Side-chain swaps in a nanobody against acylphosphatase

Target, a bacterial acylphosphatase: MRSVKLKIYGKVQGVYFRVHTQENARQLSLNGYVKNCPDGTVEALAEGDDKNVEAFIEWCRKGPIEASVLRVDIHESTVKNYSGFAILRD

Starting nanobody (both chains are numbered sequentially): QVQLQESGGGLVQAGGSLRLSCAASGNSFSDYAPGWYRQAPGKEREFVAGIDDVGTAYADSVKGRFTISRDNAKNTVYLQMNSLKPEDTAVYYCAAVELGYVTDYWGQGTQVTVSS

Modelled complex:
């Protein structure tokens, strides 16, 4: 069981990134959230099985087709037992 | 709760156009990120186009030919499909993700068939 918080830099807002992130997290049975940040980045928190958390990170490095991901900062986090994977506003 | 109903599918010749509509009943679409997906026989469902509170996105295979739009006053989202190709033949599904929640909603689908 692992939890990570990601800060995703690049051309990542206005490209449906949050919805695609939620779809990927659900396929990987991960809980947490994704949101757009005021500084133009995307923040995601994903918690679940260690292998699936790694797969989620690799997906975020690529992003959806219209995104251009330049960098992903990864911070380990404590498991908080989120229910599902939500898209947050702001 | 929202219920989604697609319409506008049908048979069209290659090069033609169709406009799909997705009407929501119940709650307002303004709190959702609606999108269009499609599934051809024997293939996995694939993303076509999406619109949220910030912008739009398209699959590469439809970019430049398809346009997603929404009319929040009519609680409806549209997919304008131009320059249709036989490979666009599929069942098209409207979906909506509720912002701030984990729930998404799906319509039952509308068939689009493009003859050569």
């Amino acid at each position: 069981m692992r939890s990570v918080k990601l800060k995703i830099y690049g051309k990542v807002q206005g490209v449906y990134f949050r919805v695609h992130t939620q779809e990927n997290a659900r396929q990987l049975s991960l809980n947490g959230y994704v949101k757009n940040c005021p500084d133009g980045t995307v923040e995601a928190l994903a918690e679940g099985d260690d292998k699936n958390v790694e797969a989620f990170i690799e997906w975020c490095r690529k992003g959806p087709i219209e995104a251009s991901v330049l960098r992903v900062d990864i911070h380990e986090s404590t498991v908080k037992n989120y229910s599902g994977f939500a898209i947050l506003r702001d | 709760q929202v219920q989604l109903q697609e319409s506008g599918g049908g048979l069209v010749q290659a090069g033609g156009s169709l406009r799909l509509s997705c009407a929501a009943s119940g709650n307002s679409f303004s709190d959702y990120a609606p999108g269009w997906y499609r599934q051809a026989p024997g293939k996995e469902r694939e993303f076509v186009a999406g619109i949220d509170d910030v912008g739009t996105a398209y699959a590469d295979s439809v970019k430049g030919r398809f346009t997603i739009s929404r009319d929040n006053a009519k609680n409806t989202v549209y997919l304008q499909m131009n320059s249709l190709k036989p490979e666009d033949t599929a069942v098209y599904y409207c979906a909506a993700v509720e912002l701030g929640y984990v729930t998404d909603y799906w319509g039952q689908g509308t068939q689009v068939t493009v003859s050569s």

Every structure and every effect on binding here is a computational prediction, not a measurement.

Candidate 1. Q: Is the A33S variant a weaker or stronger partner for the target? A: Weaker, the prediction suggests. The swap adds a hydroxyl in the binder's CDR1. Neither version can be placed reliably on the target, so contacts cannot explain the difference.

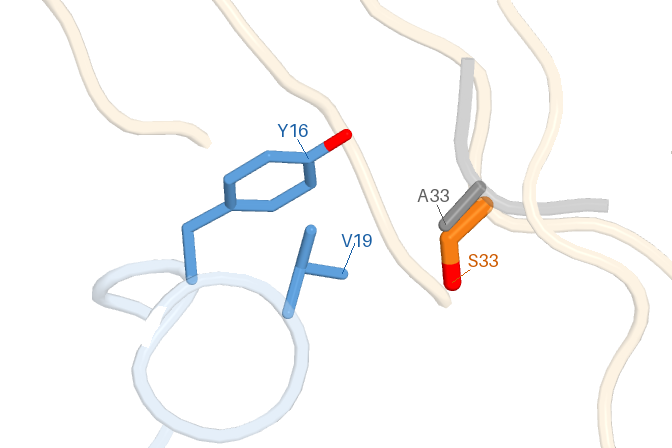
A33S near target Y16 and V19, with the old side chain gray, the new one orange and target residues blue. The close-ups each come from a single predicted structure, whose polar contacts are dashed; the text follows the consensus of the predictions, so the two can differ.

Candidate 2. Q: Is L99P an upgrade? A: No, a predicted downgrade. Proline restricts the backbone, which may not suit CDR3, but there is no dependable binding geometry before or after to support that idea.

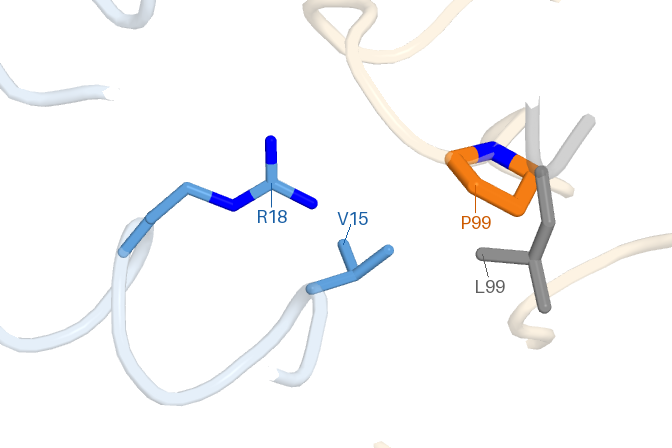
L99P with target V15 and R18.

Candidate 3. Q: How does L99Y affect recognition of the target? A: Predicted recognition improves greatly. The binder now takes up a defined position, with its CDR3 tyrosine against target I87 and R89. An aromatic ring plausibly suits both the hydrophobic isoleucine and the long arginine side chain. This candidate becomes the parent sequence.

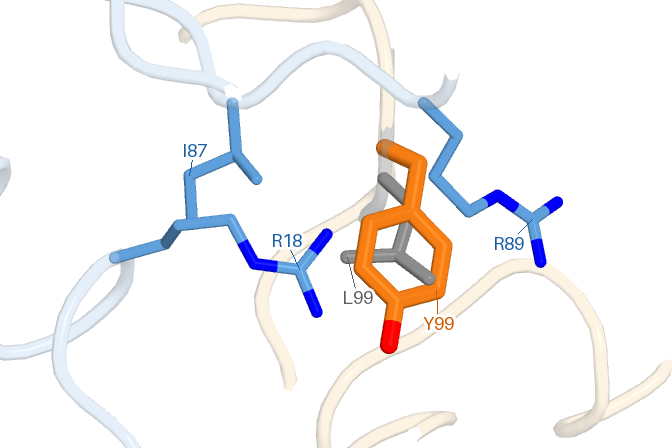
L99Y with target R18, I87 and R89.

Candidate 4. Q: What happens to affinity when G50Y is introduced? A: Computed affinity falls sharply. In CDR2, G50 only grazes target Y16, and with tyrosine the binder has no reliable placement. Glycine may be leaving room that the target's ring needs.

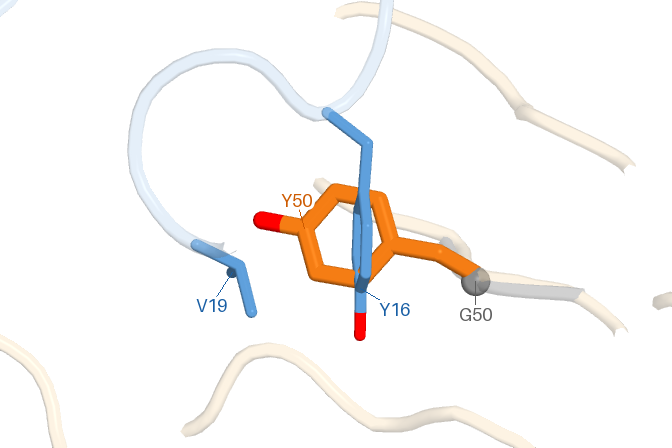
G50Y with target Y16 and V19.

Candidate 5. Q: Which label fits D52N: beneficial, detrimental or neutral? A: Strongly detrimental, as modelled. In CDR2, D52 rests against target Y16 and forms a salt bridge with target R18. Asparagine has a similar shape, yet the complex becomes uncertain, which suggests that the negative charge matters.

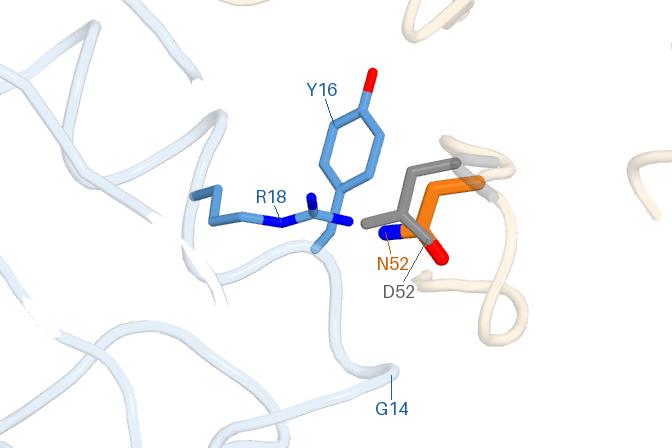
D52N with target G14, Y16 and R18.

Candidate 6. Q: Suppose V54F is swapped in. Would that be an upgrade for binding? A: Yes, a predicted upgrade. The CDR2 valine sits against target G14, whereas phenylalanine reaches target Q13, R18 and N36. Its broad ring probably covers these polar side chains in a way that valine cannot. V54F joins the parent sequence.

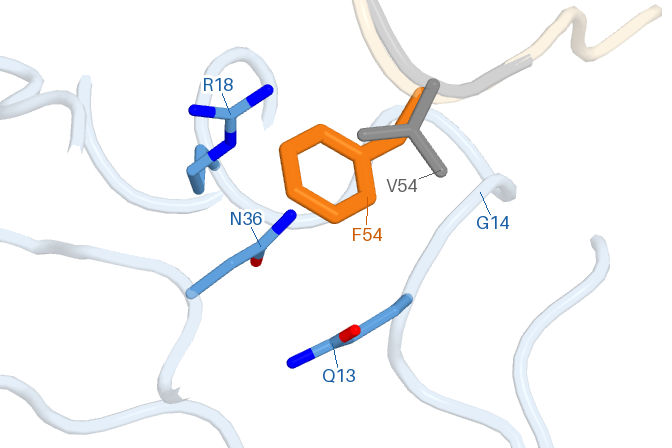
V54F with target Q13, G14, R18 and N36.

Candidate 7. Q: Is the G55A variant a weaker or stronger partner? A: Much weaker, by prediction. In CDR2, G55 brushes target G14, and alanine leaves the binding geometry unresolved. The loop may need glycine's backbone freedom, or it may lack space for a methyl group.

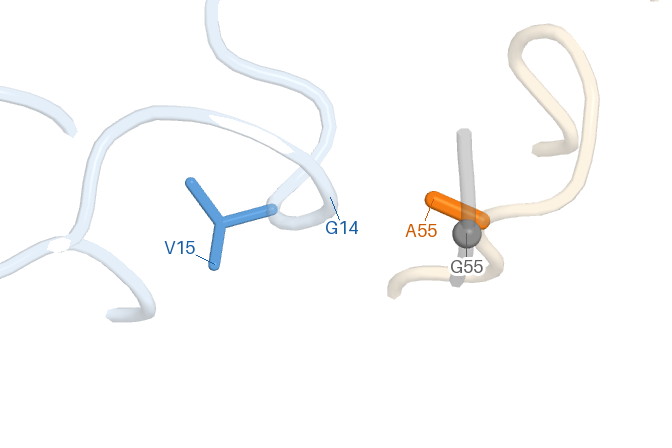
G55A with target G14 and V15.

Candidate 8. Q: Is A33S an upgrade on the current parent sequence? A: No, a large computed downgrade. In CDR1, A33 lightly touches target Y16 and V19, while the serine variant finds no convincing fit. A hydroxyl may be costly to bury beside these largely nonpolar groups.

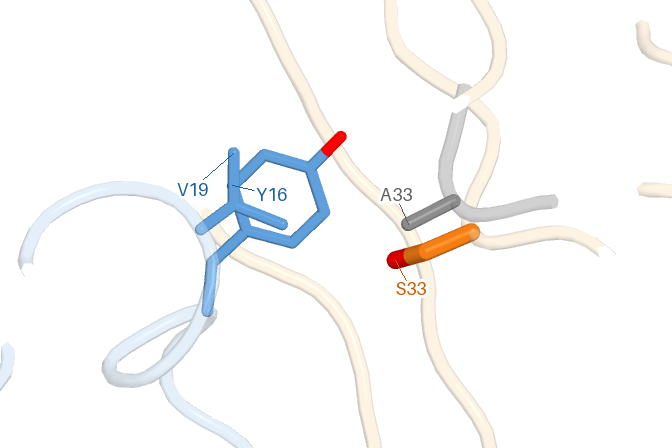
A33S with target Y16 and V19.

Candidate 9. Q: What does T56K do to recognition of the target? A: Modelled recognition looks essentially the same. Either CDR2 residue makes only glancing contact with target G14, V15 and E66, and lysine forms no salt bridge with the glutamate. The parent sequence keeps threonine.

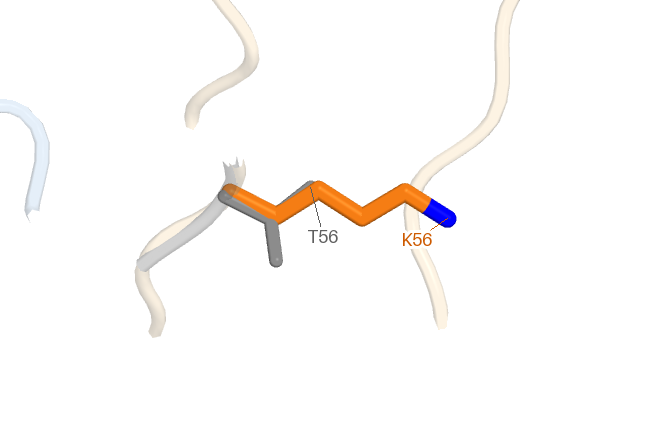
T56K, with no target residue near enough to be drawn.

Candidate 10. Q: What happens to affinity with G50L? A: Predicted affinity falls steeply. Replacing the CDR2 glycine beside target Y16 again leaves the binder without a clear position. Since both aliphatic and aromatic side chains do this, bulk is the likely problem.

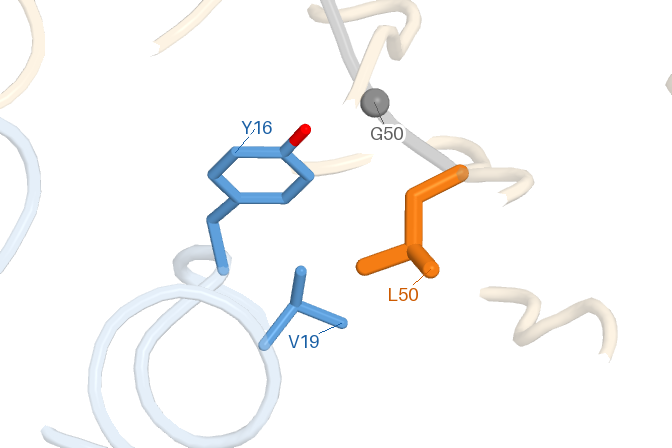
G50L with target Y16 and V19.

Candidate 11. Q: Is D104T beneficial, detrimental or neutral? A: Beneficial, as computed. This CDR3 position trades a salt bridge with target R26 for a hydrogen bond to the same residue, and binder V97 gains contact with target V19. Threonine may let the loop settle more snugly while keeping a polar link. D104T is carried into the parent sequence.

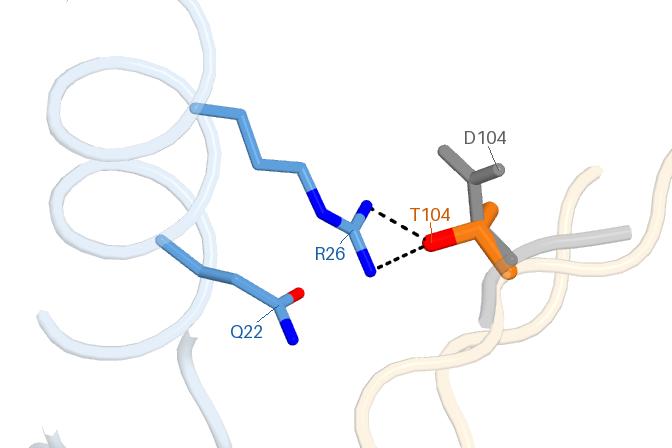
D104T with target Q22 and R26.

Candidate 12. Q: Suppose Y99L is swapped in. Would that be an upgrade? A: No, a large predicted downgrade. The restored CDR3 leucine meets target I87 and R89, as tyrosine does. Binder S30 gains a backbone hydrogen bond to target R89, while binder F54 loses target Q13. These small changes do not readily explain so large a drop, though the ring may simply fit better.

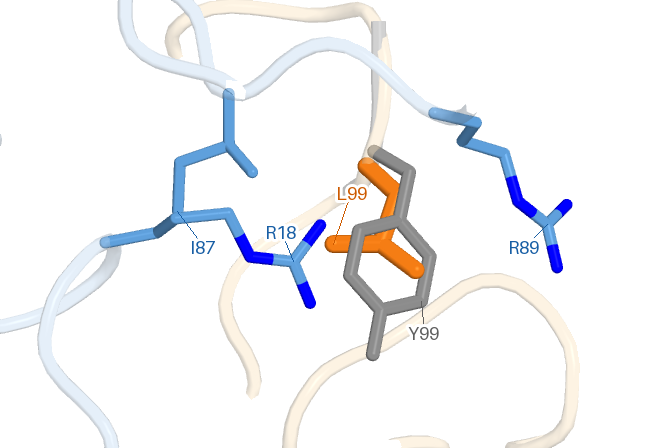
Y99L with target R18, I87 and R89.

Candidate 13. Q: Is the A33L variant a weaker or stronger partner? A: Weaker, in the prediction. Where the CDR1 alanine skims target Y16 and V19, leucine presses against target V19 and I87. Binder D52 gains contact with target G14 and hydrogen bonds to the backbone of target V15 and Y16, but binder F54 loses target Q13, R18 and N36. That loss probably outweighs the gains.

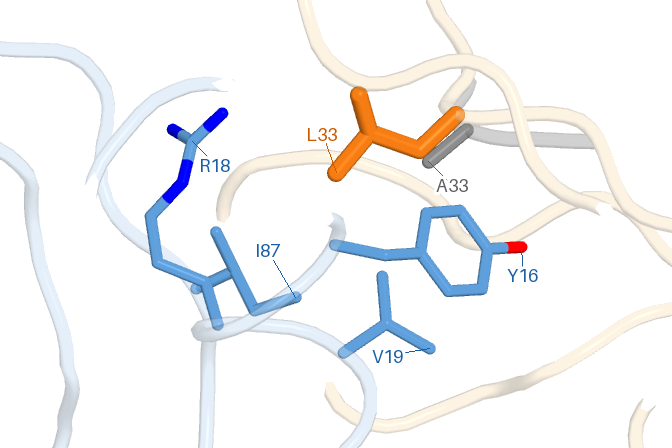
A33L with target Y16, R18, V19 and I87.

Candidate 14. Q: Is G100Y an upgrade? A: No, more of a predicted sidegrade. The CDR3 backbone keeps its hydrogen bond to the backbone of target I87, and tyrosine adds packing with target L88 and R89 and a hydrogen bond to target D90. Target R89 also gains a hydrogen bond with the backbone of binder S30 and a salt bridge with binder D53. The contacts do not explain why no benefit follows, and the parent sequence retains glycine.

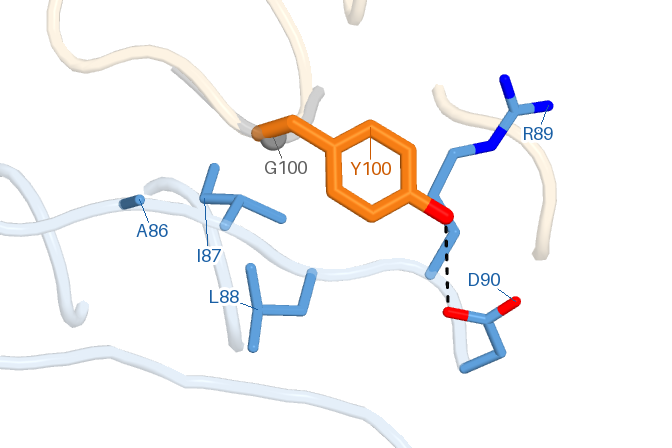
G100Y with target I87, L88, R89 and D90.

Candidate 15. Q: How does G50R affect recognition? A: Predicted recognition suffers badly. The CDR2 glycine's light contact with target Y16 gives way to an ill-defined complex. Arginine fares like tyrosine and leucine despite its different chemistry, pointing again to a shortage of space.

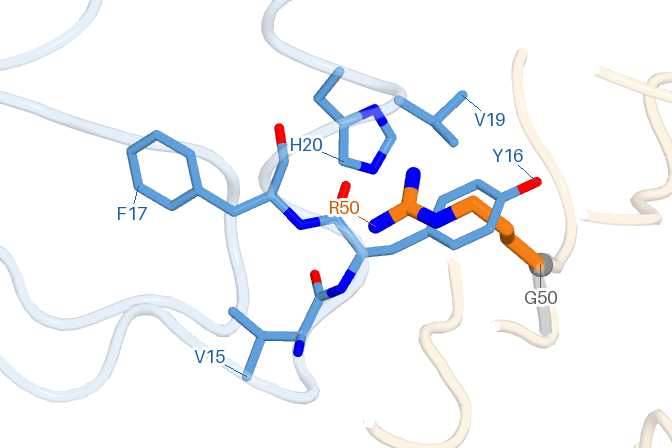
G50R with target V15, Y16, F17, V19 and H20.

Candidate 16. Q: What happens to affinity when D52Q is introduced? A: Expected affinity falls a long way. The CDR2 aspartate lies against target Y16 and pairs with target R18, whereas the glutamine variant has no trustworthy placement. As with asparagine, a neutral amide seems unable to stand in for the charge.

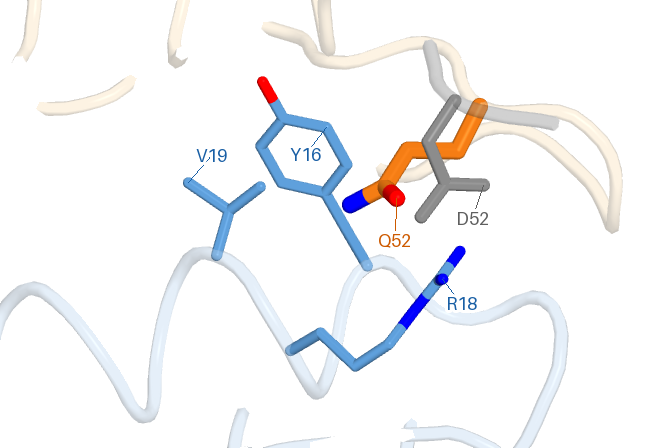
D52Q with target Y16, R18 and V19.

Candidate 17. Q: Which label fits V102F: beneficial, detrimental or neutral? A: Highly detrimental, as modelled. In CDR3, V102 nestles against target G84, F85 and A86, and its backbone hydrogen-bonds to target R26. With phenylalanine the binder shifts, and the ring meets target V15, R18 and I87 instead. Backbone hydrogen bonding to target Y16 passes from binder P34 to binder A33 and G35, and framework Y37 loses its hydrogen bond and packing with target E23. The ring is probably too large for valine's site.

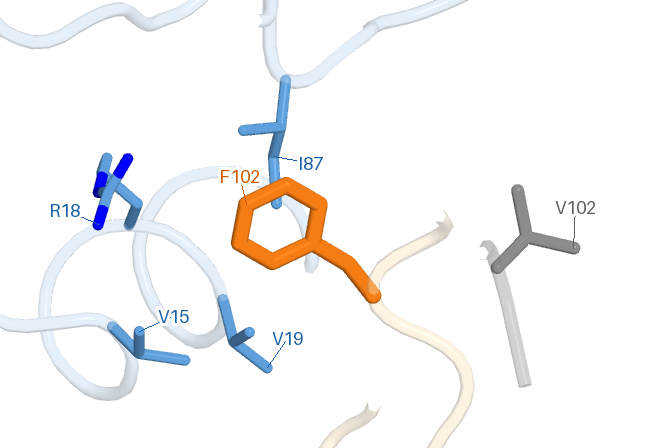
V102F with target V15, R18, V19 and I87.

Candidate 18. Q: Suppose A57H is swapped in. Would that be an upgrade for binding? A: No, a severe predicted downgrade. In CDR2, A57 tucks against target V15 and Y16, while histidine leaves the binder's position in doubt. A larger, more polar ring likely crowds a spot suited to a methyl group.

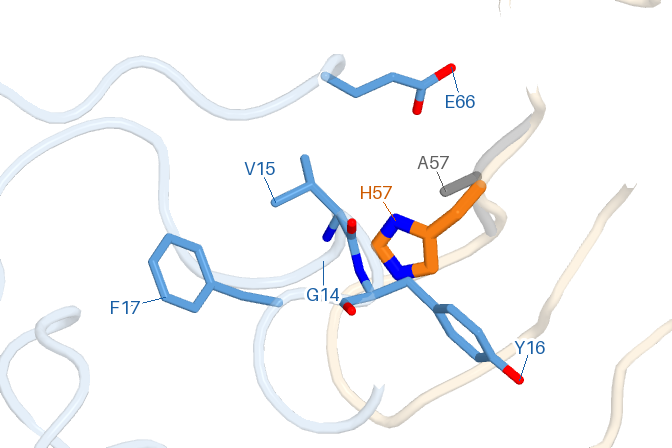
A57H with target G14, V15, Y16, F17 and E66.

The best design overall, V54F/L99Y/D104T, is predicted to bind far better than the start and has a well-defined modelled interface: QVQLQESGGGLVQAGGSLRLSCAASGNSFSDYAPGWYRQAPGKEREFVAGIDDFGTAYADSVKGRFTISRDNAKNTVYLQMNSLKPEDTAVYYCAAVEYGYVTTYWGQGTQVTVSS

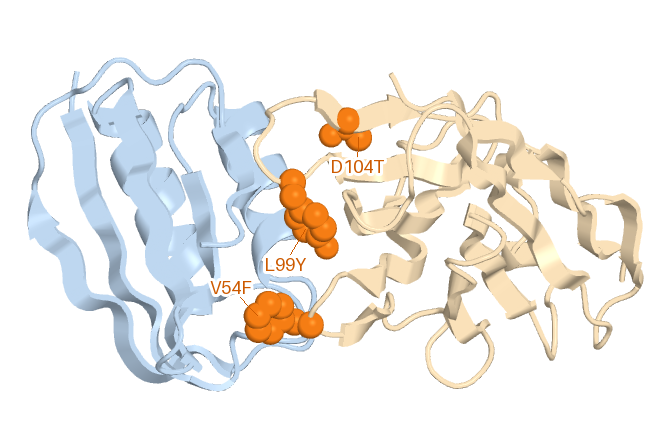
The final complex, with the target pale blue, the binder pale orange and the V54F/L99Y/D104T side chains as orange spheres.

The predictions favor aromatic side chains at two binder positions: tyrosine at 99, against target I87 and R89, and phenylalanine at 54, against target Q13, R18 and N36. They favor aspartate at binder 52, which joins binder D53 in pairing with target R18. At binder 104, however, neutral threonine is preferred to aspartate opposite target R26, so not every arginine calls for an acid.

Around target V15, Y16 and V19, the predictions favor small binder residues: glycine at 50 and alanine at 33 and 57, along with glycine at 55 beside target G14. Compact valine suits binder 102, against target G84, F85 and A86. Binder positions 56 and 100 tolerate the swaps tried, the latter keeping its backbone bond to target I87. The framework also takes part, with binder Y37 on target E23, binder F47 on target Y16 and H20, and binder K63 on target E66, though no swap tests these positions.

The predictions argue against enlarging the small residues near target G14 and Y16, putting a bulky ring at binder 102, neutralizing binder 52, or gaining new contacts at the expense of those made by binder F54.